# Editing a nanobody against a Barstar family protein

The target is a Barstar family protein from Hymenobacter: MVVVIDARQITDHVSFHTVFAQAFGFPEFYGKNMEAWIDCMSYLDQSTARMTTVHCEAGSAVTLRLDYAADFLERLPMIFQDLIECSAFVNWRRAVNNMPGILILAYHN

The starting nanobody, numbered sequentially along its chain: QVQLVESGGGLVQAGGSLRLSCAASRRLFRYVPMAWFRQAPGKEREFVAKIESGDGRTTYGDSVKGRFTISRDNAEYLVYLQMDSLKPEDTAVYYCAADVSIYIGGEREPKYYWGQGTQVTVSS

All structures and binding outcomes here are computed predictions, and none is an experimental measurement.

## V100S and S101D

Could V100S with S101D boost predicted affinity for the target?

No, the pair likely reduces binding greatly, so the starting design stays. In the binder's CDR3 loop, V100 rests against target W92 and R93. Serine keeps W92 and a backbone hydrogen bond to target N97 but loses R93, while binder I102 loses target M99. Position 101 only grazes R93 before and after. Weaker nonpolar packing is a plausible cause, though the new charge at 101 could also contribute.

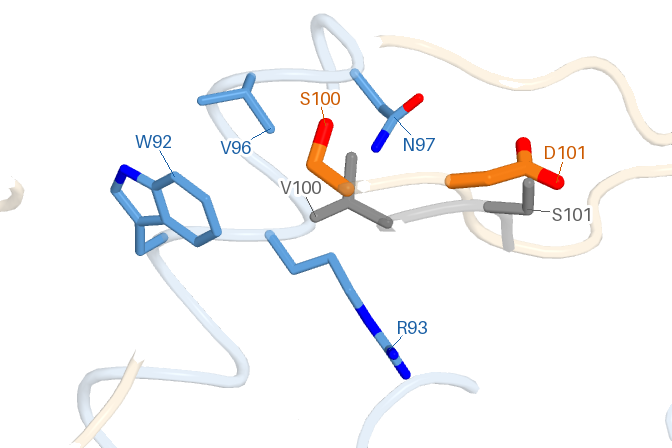
V100S and S101D, with old side chains in gray, new ones in orange, and target W92, R93, V96 and N97 in blue. Here and below, any dashes link polar atoms that lie close in one sampled model; only those that persist from model to model count as bonds in the text.

## I102M

Judge the I102M variant: does predicted binding drop?

No, it climbs, making this the best design so far. In CDR3, isoleucine lies against target Y43, R93, N97 and M99. Methionine keeps these and also reaches target R94, suggesting that its longer, flexible chain fills the site better. The gain comes even though binder R26 loses its salt bridge to target D82.

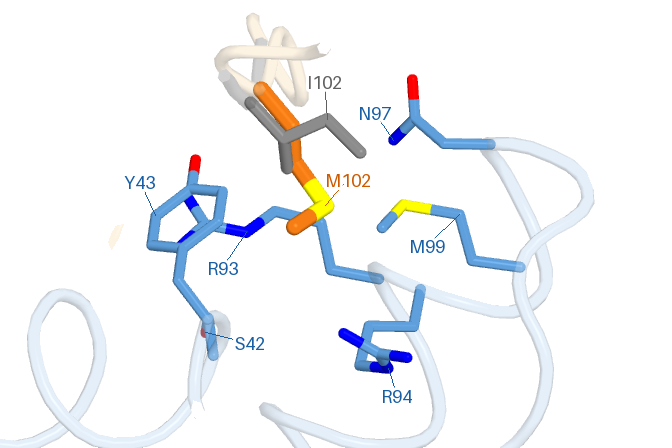
I102M among target S42, Y43, R93, R94, N97 and M99.

## R57S

Is R57S an upgrade or a downgrade for predicted binding?

Neither: it is a sideways move and is not kept. This CDR2 position makes no lasting target contact as arginine or serine, which probably explains why the lost bulk and charge matter so little.

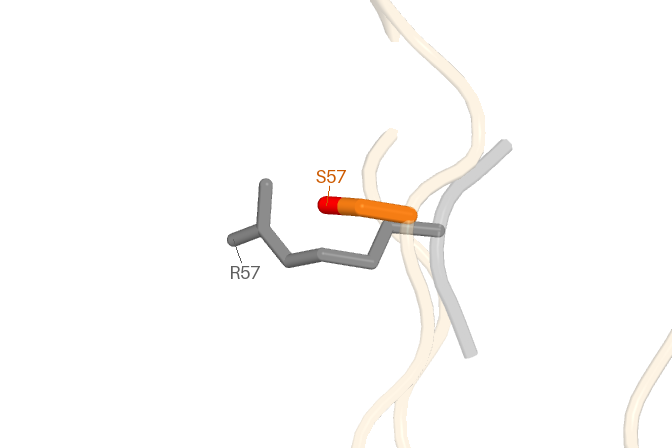
R57S, with no target residue near enough to draw.

## R26K and R27K

Before R26K with R27K goes on an order sheet, is it expected to hurt binding?

No, it is essentially neutral in the prediction, and both CDR1 arginines stay. K26 keeps the positive charge but gives up the salt bridge to target E85, while K27 leans on target F89 as arginine does. Binder Y103 gains a backbone hydrogen bond to target Q46, which may offset the loss.

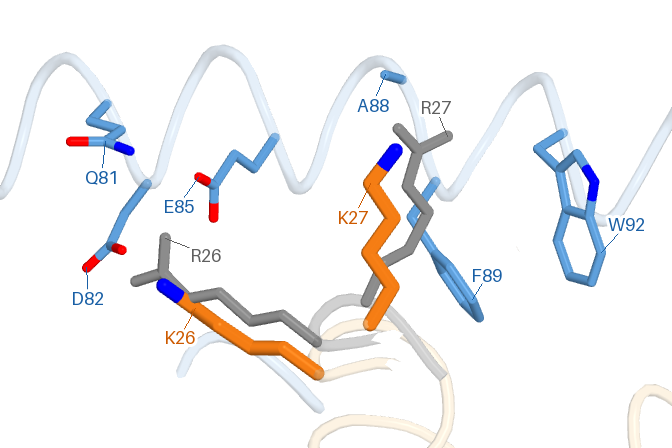
R26K and R27K near target D82, E85, F89 and W92.

## R26L and L28I

Could R26L with L28I strengthen modelled binding?

No, binding likely stays level, and neither edit is kept. Position 26 lets go of target E85, and position 28 moves from target W92 to E85 and F89. Binder F29 takes over W92, binder R27 forms a salt bridge with target D82, and binder Y31 trades target F89 for M34. CDR1 seems to find a different but comparable fit.

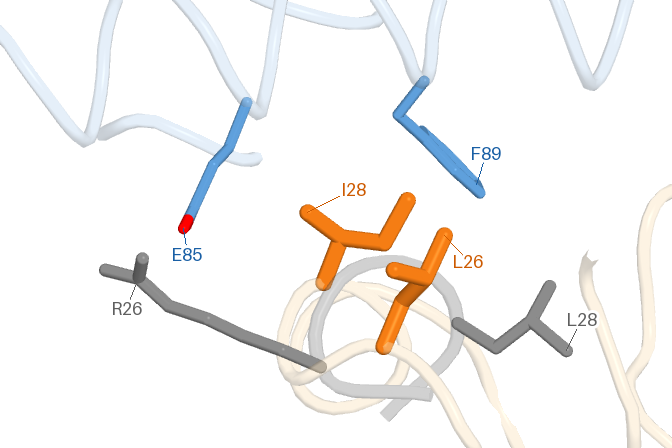
R26L and L28I beside target E85 and F89, with the old binder laid onto the new pose.

## K111Q

Does computed binding fall with K111Q?

No, it holds steady, so lysine remains. K111 in CDR3 only brushes target V96 and N97, whereas uncharged glutamine settles against both. The closer contact brings no clear predicted benefit.

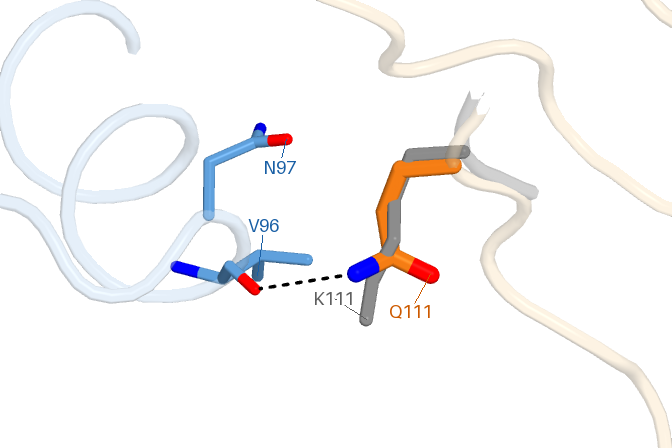
K111Q beside target V96 and N97.

## G54D

For predicted binding, is G54D a step up or a step down?

Neither, and glycine stays. G54 in CDR2 just skims target E35, and aspartate puts a negative charge near that acidic residue. Like charges repel, but perhaps water screens them enough here to avoid a clear penalty.

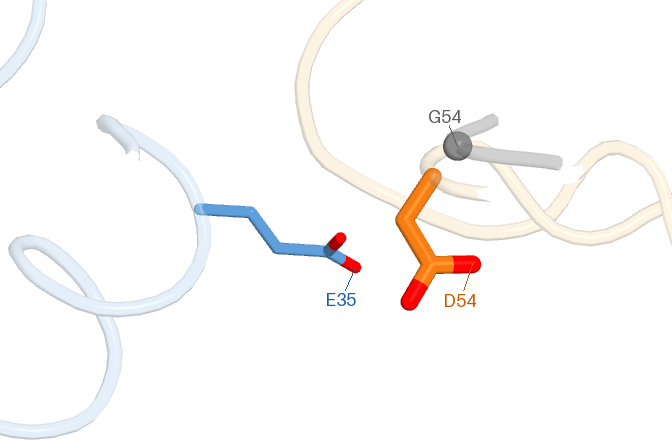
G54D near target E35.

## K111R

Would ordering K111R mean giving up predicted binding?

No, the edit is essentially neutral and is not carried forward. Where lysine makes only light contact, arginine lies against target V96 and N97 and hydrogen bonds to N97 and the V96 backbone. Binder Y103 also gains a backbone hydrogen bond to target Q46. These added contacts do not explain the flat outcome.

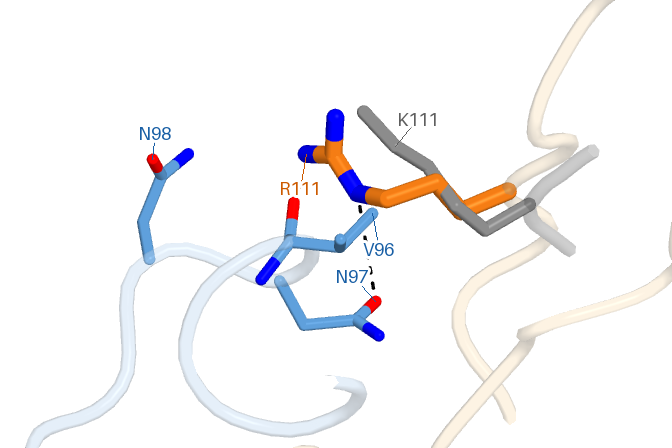
K111R with target V96, N97 and N98.

## S53H

Could S53H raise predicted affinity?

No, it likely stays level, and the edit is set aside. Serine in CDR2 hydrogen bonds to target E35, whereas histidine rests against it, and binder I104 gains contact with target M99. The hydrogen bond appears replaceable.

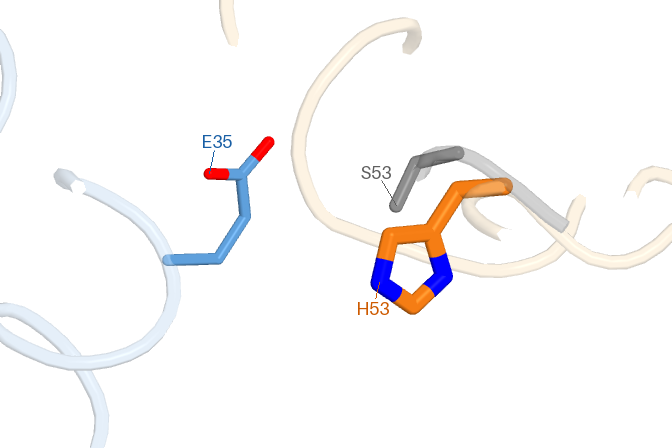
S53H beside target E35.

## L28I

Judge L28I on its own: does modelled binding drop?

No, it holds steady, and leucine stays. Both nonpolar isomers sit against target W92. This suggests that the CDR1 rearrangement seen when L28I accompanies R26L depends on the edit at 26.

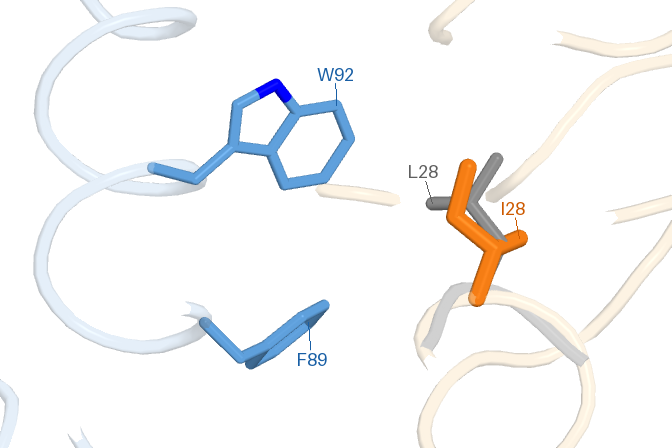
L28I near target F89 and W92.

## G54N and Y113H

Is G54N with Y113H an upgrade or a downgrade in computed binding?

Neither: the pair moves sideways and is left behind. Asparagine at 54 hardly reaches target E35, just like glycine. In CDR3, histidine at 113 preserves tyrosine's contact with target W92, so one aromatic ring may stand in for another.

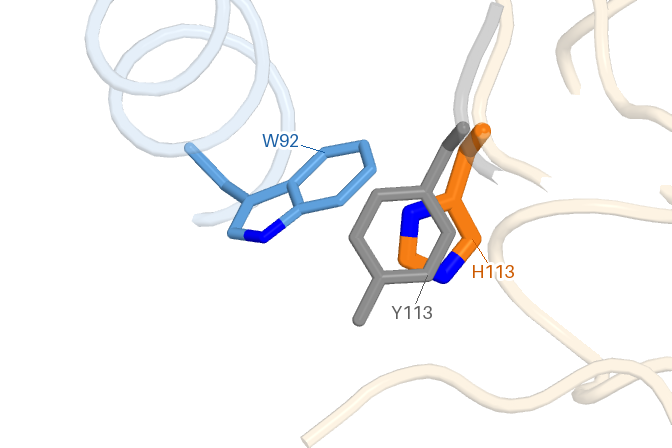
Y113H beside target W92.

## V32L, S53I and I104R

Before V32L, S53I and I104R are ordered together, are they expected to hurt binding?

No, they are predicted to help, and all three enter the best design so far. In CDR3, I104 only grazes target Q46, but arginine hydrogen bonds to the backbone of target N97 and lies along M99. In CDR1, L32 keeps valine's contact with target F89. In CDR2, I53 gives up the hydrogen bond to target E35.

Arginine's long reach and hydrogen bond donors offer a plausible explanation, but no variant separates the three edits.

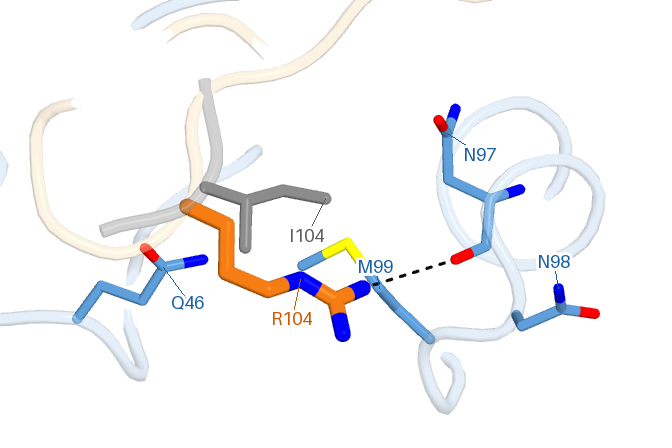
I104R among target Q46, N97, N98 and M99.

## Y31W and Y103K

Could Y31W with Y103K boost modelled binding?

No, binding likely stays level, and both tyrosines remain. In CDR1, the larger tryptophan keeps target I38, C86 and F89 and adds M34 and E35, while binder L32 gains target W92. In CDR3, K103 preserves both the packing and the backbone hydrogen bond with target Y43. A backbone bond needs no particular side chain, which may explain the tolerance there.

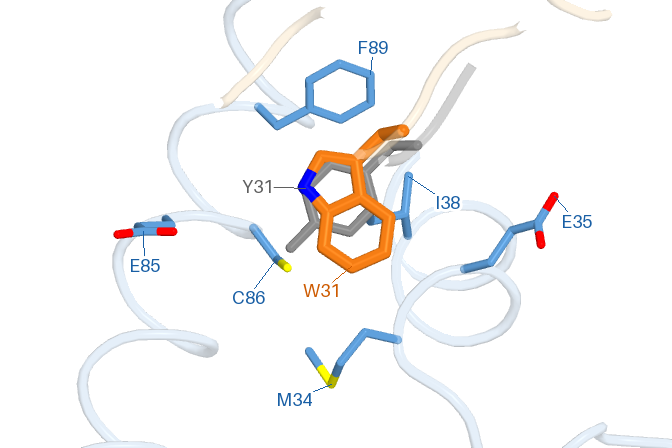
Y31W with target M34, E35, I38, E85, C86 and F89.

## L28T and F29L

Does predicted binding drop with L28T and F29L?

No, it climbs, and the pair joins the best design so far. Position 28 leaves target W92 for E85 and F89, while L29 takes up W92, where F29 has no stable target contact. Binder R27 gains salt bridges to target D82 and E85, and binder Y31 reaches target M34. In exchange, binder R26 and R30 lose their bridges to E85 and D82, respectively.

R26L with L28I produces a similar shift without a gain, so rearrangement alone seems insufficient. Small, polar threonine may suit the spot beside E85, or leucine may fit W92 well, but neither edit is tried alone.

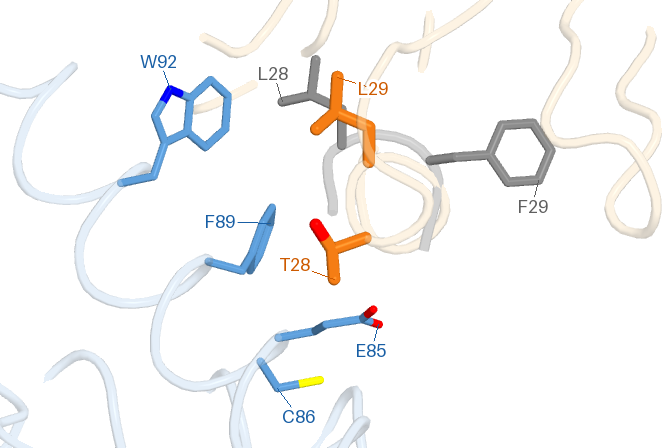
L28T and F29L near target E85, C86, F89 and W92, with the old binder laid onto the new pose.

## L32F, S101A and G105M

For predicted binding, is the variant with L32F, S101A and G105M an upgrade or a downgrade?

A downgrade, so none is kept. F32 holds target W92 but trades F89 for R93. A101 gains a backbone hydrogen bond to R93, and M105 swaps glycine's backbone bond to target Q46 for contact with Y43 and M99.

Elsewhere, binder T28, V100 and Y103 lose their packing against target E85, R93 and Y43, respectively. New contacts, including a salt bridge from binder R104 to target D39, apparently fail to compensate. The bulkier side chains may unsettle both loops, though no single edit can be blamed.

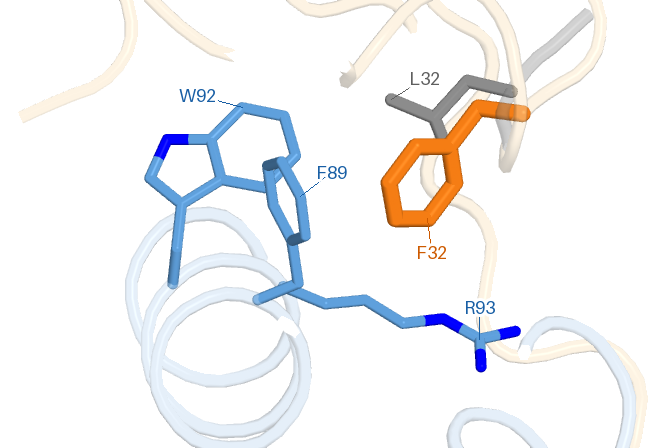
L32F beside target F89, W92 and R93.

## G105H and Y113R

Before G105H with Y113R goes on an order sheet, is it expected to hurt binding?

Yes, predicted binding suffers, and both edits are dropped. H105 loses glycine's backbone hydrogen bond to target Q46, and R113 only brushes target W92 and V96, where tyrosine sits snugly. Binder T28 also loses target E85 and F89, and binder R27 its bridge to D82, although binder R26 regains E85 and binder K111 bonds to the V96 backbone. Losing glycine's backbone freedom, the aromatic ring, or both could account for the decline.

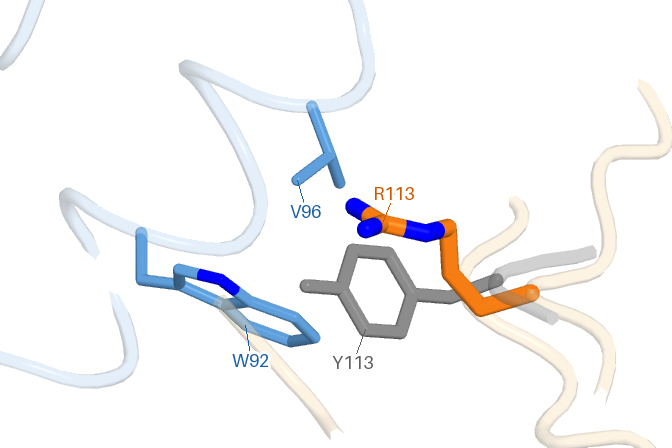
Y113R beside target W92 and V96.

## The design with L28T, F29L, V32L, S53I, I102M and I104R

The best design overall is predicted to bind far better than the start, and its interface is modelled with confidence.

Its sequence is: QVQLVESGGGLVQAGGSLRLSCAASRRTLRYLPMAWFRQAPGKEREFVAKIEIGDGRTTYGDSVKGRFTISRDNAEYLVYLQMDSLKPEDTAVYYCAADVSMYRGGEREPKYYWGQGTQVTVSS

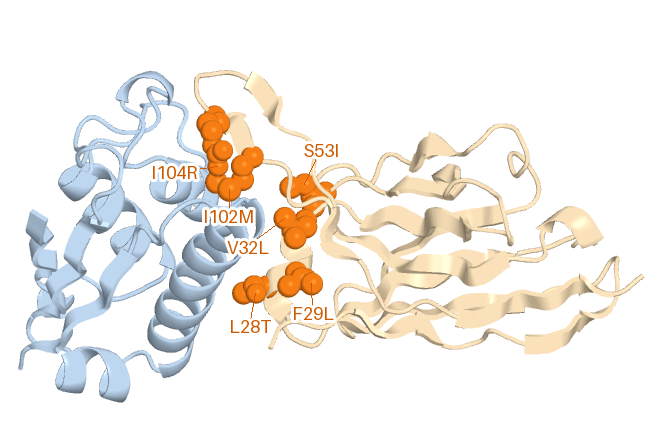
The whole final complex, with the target pale blue, the binder pale orange and side chains that differ from the start as orange spheres.

## What does this target want from a binder?

The predictions favor nonpolar cover over the target helix bearing F89, W92, R93 and V96, supplied by binder V2, L29, L32, V100 and Y113. An aromatic residue at binder position 31 extends that cover toward target M34, I38 and C86. Nearby, binder T28 sits against target E85 and F89, and the positive R27 pairs with target D82 and E85.

In CDR3, the predictions favor a long, flexible, nonpolar side chain at 102, where methionine is the only gain traced to a single edit. Binder R104, adopted alongside L32 and I53, reaches target N97 and M99. Backbone hydrogen bonds from binder V100, Y103 and G105 tie the loop to target N97, Y43 and Q46.

The predictions disfavor the polar serine and aspartate pair at binder positions 100 and 101, and both variants that put bulk at 105, one also carrying F32 and the other R113. Because those edits come in groups, the cautious choice is to keep V100, S101, G105, an aliphatic residue at 32 and a ring at 113. The edits tried at 54, 57 and 111 leave predicted binding level, even when they add contacts.